An arginine at the junction of a helix and a strand marked the binding site on the target, an HTH arsR-type domain-containing protein from Acetobacteraceae. The binder was a 121-residue nanobody. Nothing was assayed, and all structures and effects on binding were predicted by a model.

Target sequence: MSTLTPESARTLSEFLKVYTQPQRLLILDTLLRGERAVSDIESQTGVTQPTLSQQLATLRRAGVIVARRKSRAIFYALASDAETRRVRLLLGVANDASLPADAGSPYLCTASSPRRESGASFARVHPLL

Starting nanobody: QVQLQESGGGLEQPGGSLRLSCATSGVTSNINVIGWYRQAPGKQRELVATFYIKFGPLYADFVEGRFTISRDNAKNTVYLQMNGLRPEDTAVYYCHALADDEDDPISEHYWGQGTQVTVSS

Co-folded model of the target and the binder:
Amino acid sequence: MSTLTPESARTLSEFLKVYTQPQRLLILDTLLRGERAVSDIESQTGVTQPTLSQQLATLRRAGVIVARRKSRAIFYALASDAETRRVRLLLGVANDASLPADAGSPYLCTASSPRRESGASFARVHPLL
Amino acid sequence: QVQLQESGGGLEQPGGSLRLSCATSGVTSNINVIGWYRQAPGKQRELVATFYIKFGPLYADFVEGRFTISRDNAKNTVYLQMNGLRPEDTAVYYCHALADDEDDPISEHYWGQGTQVTVSS
């Protein structure tokens, strides 16, 4: 990743803001455990209507979550494995145990392949794989 | 309804370049994400590059700066400029879009037919 420019920093900031609003973080945490009906999201997060619908729409339009109709209900899920990995990283960012064990890792908590159960260094992790 | 049509694949030598195109048509105003996946024989489909309509591009690590995704809104076309091609880039490349229904909170994944990229060894 090259050095940020003022323009790319602004873009990254807007990208991160999609995830980091408190009610959206609660919603995303629920979805890490799998696809959920709207009523389950409401009960598990405490975010009530109409705010829940507004937050879900924001996440959906940003491409972070997807909605499916199943019978009479709408279910939400994270849009991809890559989004799931990104959300997991973001939710753990303040938790020291979620950071790479290597002090001074040169990249944003992404790991490379191949990863084996070695006690060597933590490599880069690809966020979308 | 979104339709995606890829073009620009072909045979290239290592170190060569190709530009893939994905023409979009139908109700394109509801596209939230558009990008490229690839699938090599015997492997799972994997993301190459994603263009978030609101935020711009994101790339898989294996791209290593060699590919650039861009968008021409006037032509409703997304491009993948592929430079420094390697034999391991050989795959069918698929255009992908994530779009909402017009009046419904339902999301749909749309896929093109694919275009073959072959990089000889």

Residues were numbered sequentially along each chain, without an antibody numbering scheme. The arginine, target R60, faced the binder's CDR1 and CDR3 loops. CDR3 also ran along the target strand around A67, while CDR2 met the helices bearing target F15 and E83. Each mutant was built from and compared with the working design, the best so far.

The first mutant, Y52E, replaced a CDR2 tyrosine that lay against target F15 and hydrogen-bonded to target E83 and R86. With this substitution, predicted affinity fell sharply. The model could not place the mutant reliably. Glutamate probably gave up the ring's packing while bringing a negative charge near target E83.

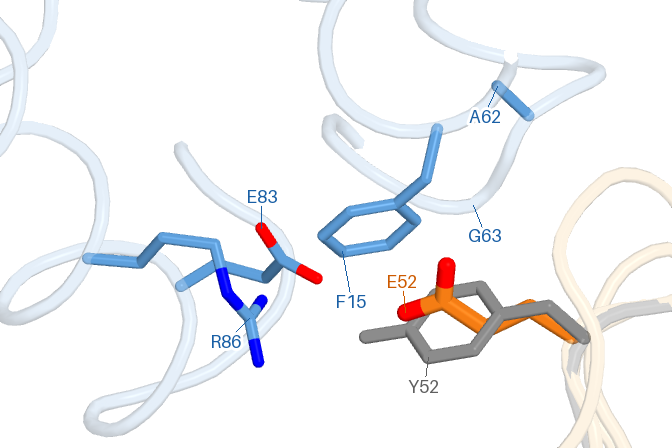
Y52E laid onto the earlier pose near target F15, E83 and R86, with the old side chain gray, the new one orange and target residues blue. In every panel, a dashed line is a polar contact in that particular model; the text goes by what most predictions agree on, which may be fewer bonds.

L58W changed a CDR2 leucine that only grazed target R86. Computed affinity stood above that of the working design, and the substitution was kept. The tryptophan reached target F15, suggesting that its broad ring covered nonpolar surface that leucine had left open.

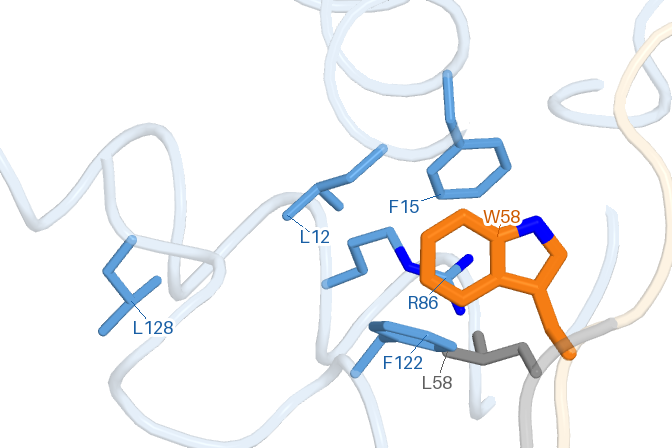
L58W with target L12, F15 and R86.

P105A and S107G were combined in CDR3. The proline had rested on target I74, while the serine had touched target V66 and hydrogen-bonded to the target A67 backbone through both its main chain and its side chain. Modelled binding was severely impaired. Binder A105 formed a backbone hydrogen bond to target R60, but binder G107 only brushed the site. Loss of the strand pairing was a plausible cause, although this mutant did not separate the substitutions.

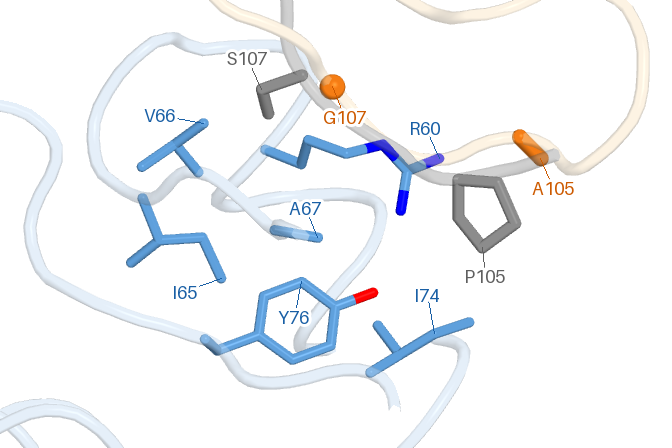
P105A and S107G with target R60, V66, A67 and I74.

L98I and S107H altered two CDR3 residues in contact with target V66, including the serine bonded to target A67. The model expected binding to fall steeply and gave no dependable pose. A beta-branched isoleucine or a bulky histidine may have crowded the strand, but neither could be singled out.

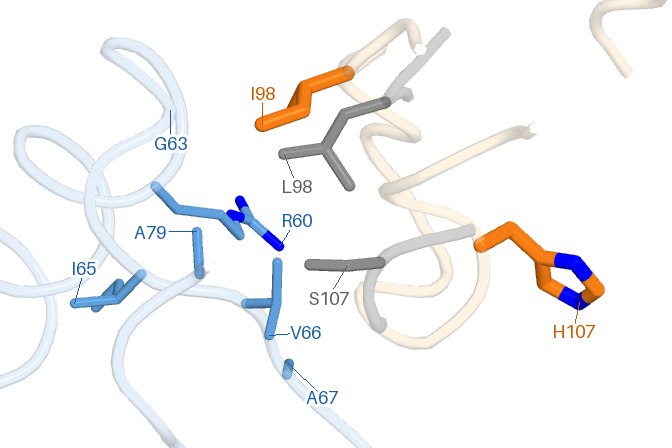
L98I and S107H with target G63, V66 and A67.

V33M replaced a CDR1 valine seated on target G63 and came with Y59F, at a CDR2 position lacking stable target contact. Following these substitutions, the nanobody was predicted to bind far less tightly. No reliable complex emerged. Methionine may have been too long for the close approach to glycine, though loss of the tyrosine hydroxyl could also have mattered.

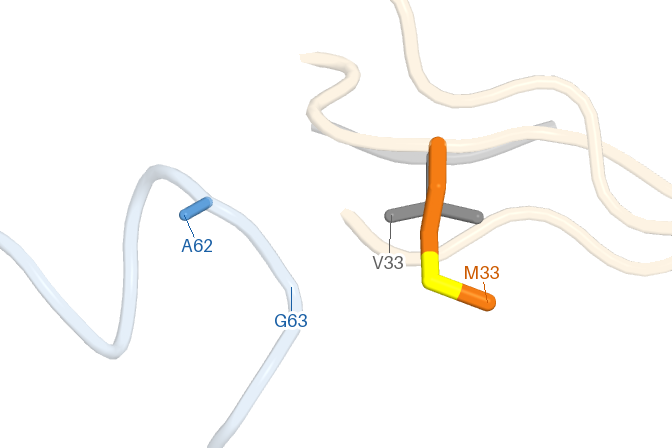
V33M with target A62 and G63.

F55W and I106R changed a CDR2 ring lying among target E14, F15, V18 and A62, and a CDR3 isoleucine against target A67, R68, R69 and I74. Of the two designs, the better predicted binder was the working design. The tryptophan lost target A62 and the arginine retained only target R69, although binder D100 gained packing against target R60. A poorly fitting ring or a positive charge beside target arginines could have been responsible.

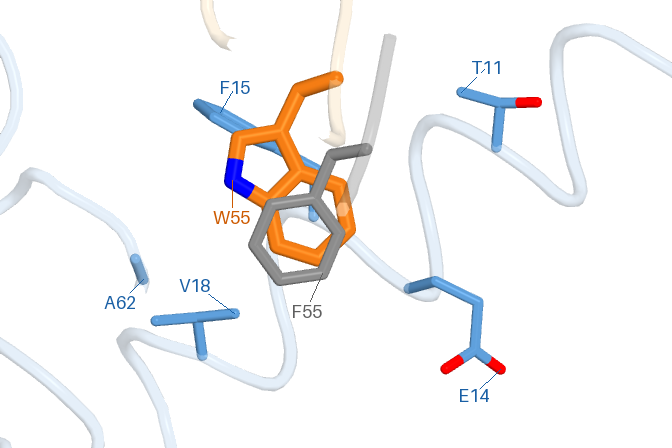
F55W with target E14, F15, V18 and A62.

P57R, at a CDR2 position with no persistent contact, was paired with S107N, at the serine facing target V66 and A67. When the binder carried both, its computed affinity fell. The arginine found no steady partner, while the asparagine kept the strand hydrogen bonds and also touched target R60. The pose shifted, with binder W58 reaching target A82 and binder N32 losing its bond to the target R60 backbone. That displacement may have cost more than the new contacts returned.

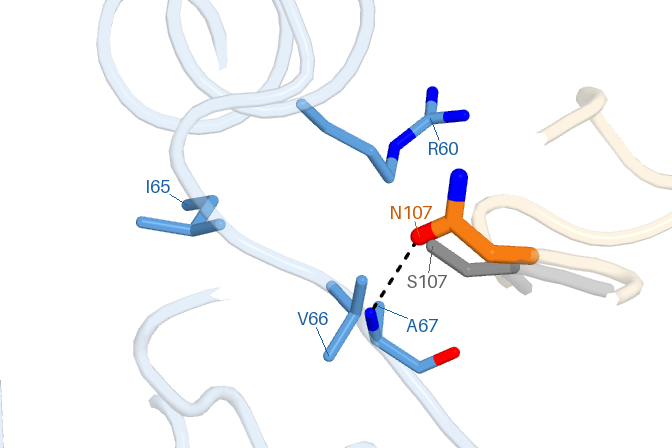
S107N with target R60, V66 and A67.

P105I exchanged the CDR3 proline on target I74. Predicted affinity exceeded that of the working design, and the substitution was carried forward alongside L58W. Isoleucine kept the contact and added a backbone hydrogen bond to target R60. Binder D104 traded its salt bridge with target R69 for bridges to target R60 and R61, plus a backbone hydrogen bond to R60. Removing proline's constraint probably let the loop settle against the helix without sacrificing nonpolar packing.

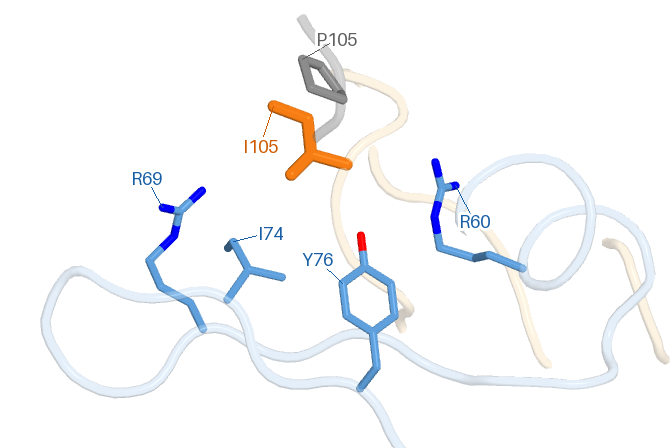
P105I with target R60, R69, I74 and Y76.

D104G removed that bridging aspartate, and the accompanying I106L changed a residue now resting on target A67 and R68. Binding was roughly preserved in the model, and the pair was not adopted. Glycine kept only the backbone bond to target R60, leucine extended to target R69 and I74, and binder N32 lost its hydrogen bond. Wider packing may have offset the missing polar contacts.

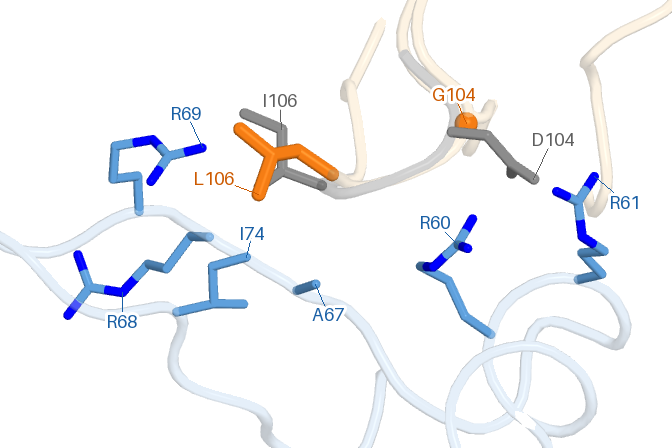
D104G and I106L with target R60, R61, A67, R68, R69 and I74.

D104G was then made alone, again removing the carboxylate paired with target R60 and R61. For this mutant, the model expected binding to fall. The backbone bond survived, so the lost salt bridges were the likely cause. The comparison also implied that I106L had compensated in the preceding mutant.

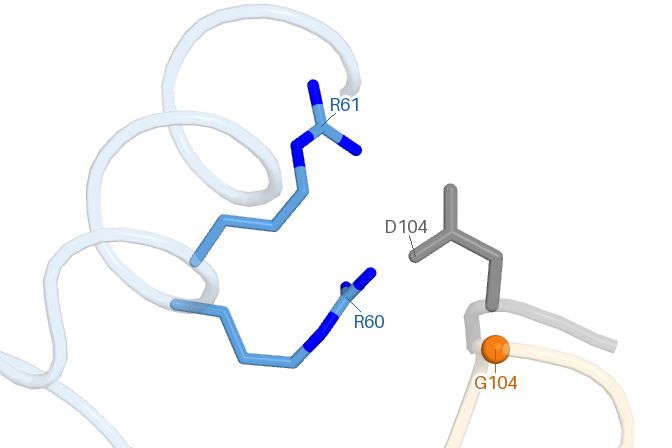
D104G with target R60 and R61.

K54I replaced a CDR2 lysine in marginal contact with target R61. After this substitution, the nanobody was expected to bind less tightly. Isoleucine gained packing against target A62, so the contacts did not explain the decline.

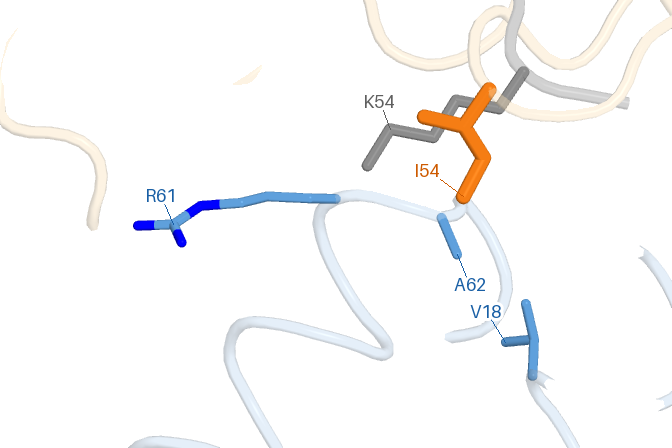
K54I with target V18, R61 and A62.

I106W enlarged the CDR3 side chain lying on target A67 and R68. Between mutant and working design, the model favored the working design by a wide margin. Tryptophan touched target R68, R69 and I74 but left A67. The rigid ring probably could not sit as close to the strand as a smaller aliphatic group.

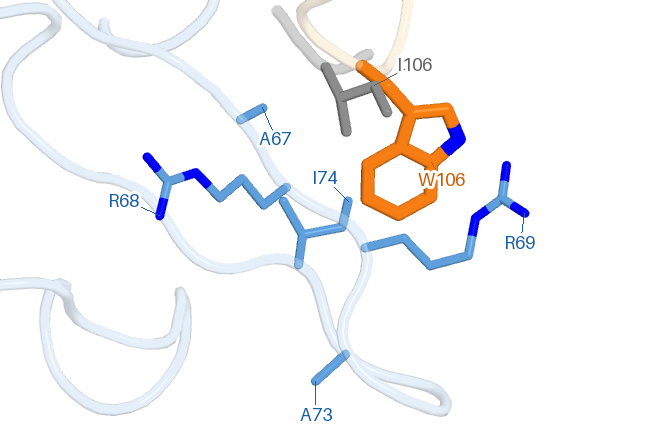
I106W with target A67, R68, R69 and I74.

N32V changed the CDR1 asparagine that touched target R61 and hydrogen-bonded to the target R60 backbone. With valine in place, predicted affinity held about steady, and the working design was retained. Valine kept only the packing. Binder E102 gained a salt bridge to target R61, while binder D104 left target R60 and R61 for a backbone bond to target R69. The acidic loop appeared able to compensate by changing partners.

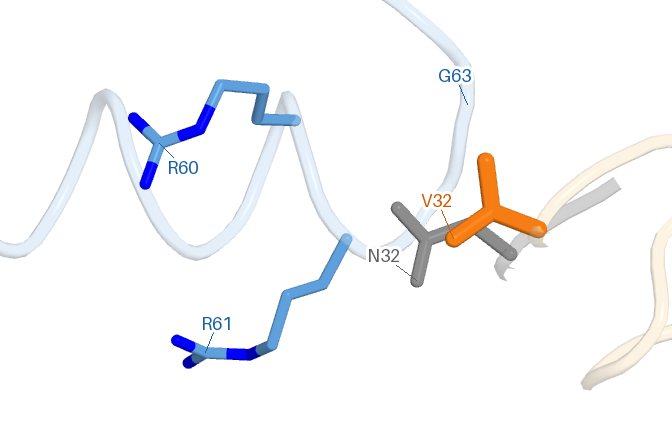
N32V with target R60, R61 and G63.

Y52I and F55H replaced two CDR2 rings on target F15, the first also bonded to target E83 and R86. Computed affinity stood far below that of the working design. Isoleucine touched only target A62, and histidine only target V18. Binder N32 and D104 lost a hydrogen bond and a salt bridge, respectively, to target R60, and binder V33 left target G63. Disturbing the aromatic cluster seemed to loosen neighboring loops too.

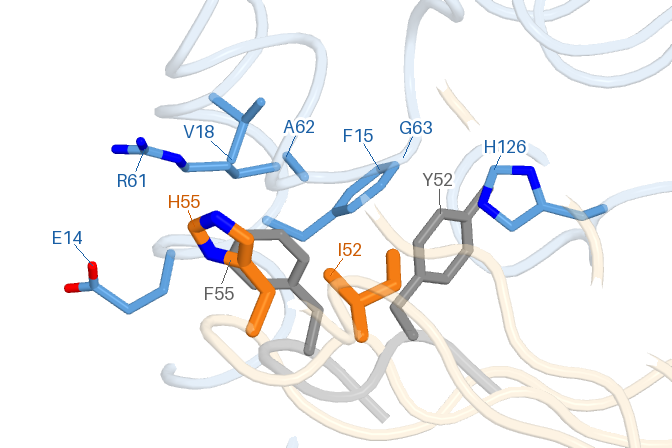
Y52I and F55H with target E14, F15, V18 and A62.

D100E lengthened a CDR3 aspartate that lay against target R60 in a salt bridge. Predicted binding was greatly impaired. Glutamate kept both interactions and binder I105 gained packing on the arginine, but binder D104 lost its bonds to target R60 and R61 and returned to target R69. The extra methylene probably upset the geometry around R60. Because a similar shift of D104 had been tolerated with N32V, the contacts did not fully explain the size of the loss.

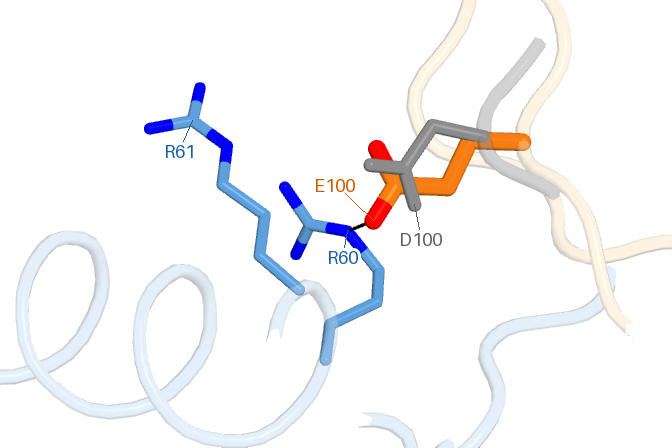
D100E with target R60 and R61.

F55Y and I106L altered the ring among target E14, F15, V18 and A62 and the isoleucine on target A67 and R68. The model expected binding to rise, and both entered the working design. Tyrosine retained all the ring's partners, and leucine added target I74. Better strand packing agreed with the earlier evidence for I106L, but neither substitution was tested alone.

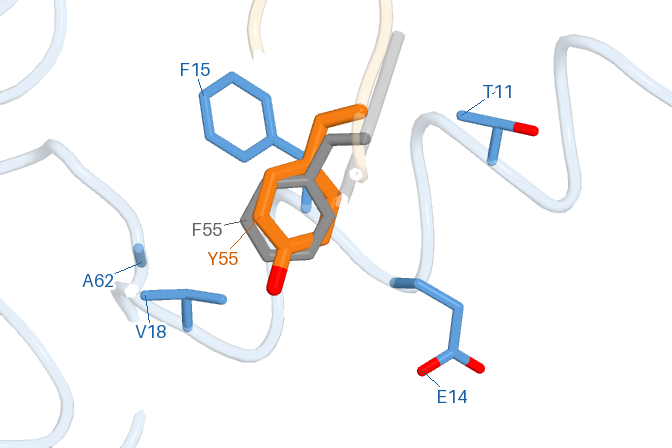
F55Y with target E14, F15, V18 and A62.

S107G, now on its own, removed the side chain that touched target V66 and bonded to the target A67 backbone. Following it, the nanobody was predicted to bind much less tightly. Glycine kept only the main-chain bond, and the pose moved. Binder D100 and I105 gained packing on target R60, while binder D104 abandoned target R60 and R61 for R69. The serine hydroxyl probably helped hold CDR3 in register, and glycine's flexibility may have added to the cost.

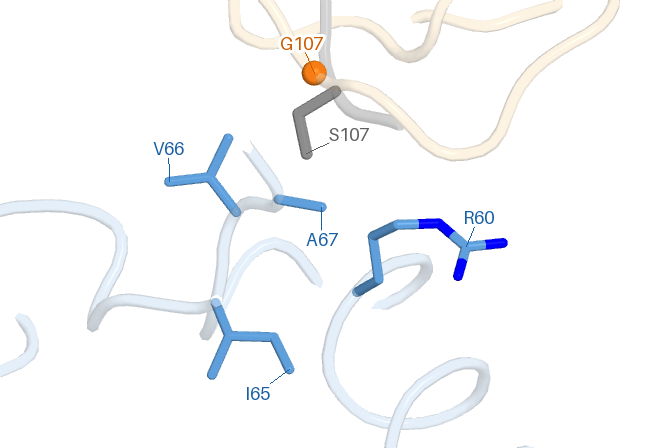
S107G with target R60, V66 and A67.

H109F replaced a CDR3 histidine that skimmed target V66. Neither mutant nor working design was clearly the better predicted binder, and the substitution was dropped. Phenylalanine made fuller contact with V66, perhaps too near the edge of the site to matter.

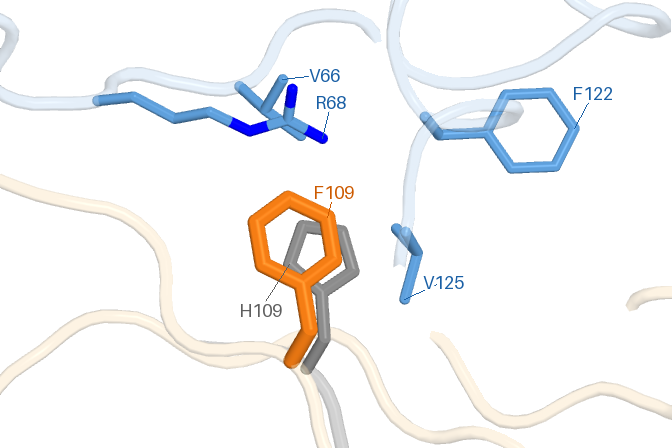
H109F with target V66, R68, F122 and V125.

The best design overall carried L58W, P105I, F55Y and I106L. Its predicted binding was far better than that of the starting nanobody, and its interface was modelled with confidence.

Final nanobody: QVQLQESGGGLEQPGGSLRLSCATSGVTSNINVIGWYRQAPGKQRELVATFYIKYGPWYADFVEGRFTISRDNAKNTVYLQMNGLRPEDTAVYYCHALADDEDDILSEHYWGQGTQVTVSS

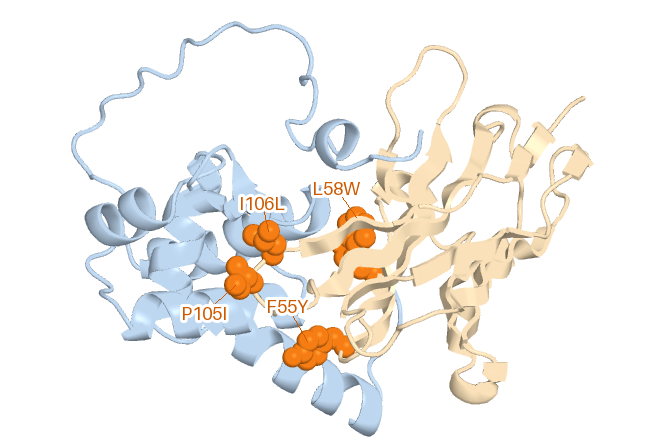
The final complex, with the target pale blue, the binder pale orange and the side chains from F55Y, L58W, P105I and I106L as orange spheres.

On the helical patch around target F15, the predictions favored aromatic binder residues: tyrosine at 52, which also bonded to target E83 and R86, and tyrosine or phenylalanine at 55. Tryptophan at 58 was favored too, although it was not among the final design's main contacts. Along the target strand, they favored serine at binder position 107 for hydrogen bonding, with medium-sized aliphatic residues at 105 and 106. Opposite target R60 and R61, they favored aspartates at binder positions 100 and 104. Binder V33 and L98 supplied packing near target G63, but were never varied alone.

The predictions argued against acid at binder position 52, isoleucine at 54, glycine at 104 or 107, tryptophan at 106, and even a slightly longer acid at 100. They favored side chains sized to maintain the aromatic packing, the strand pairing and the arginine salt bridges together.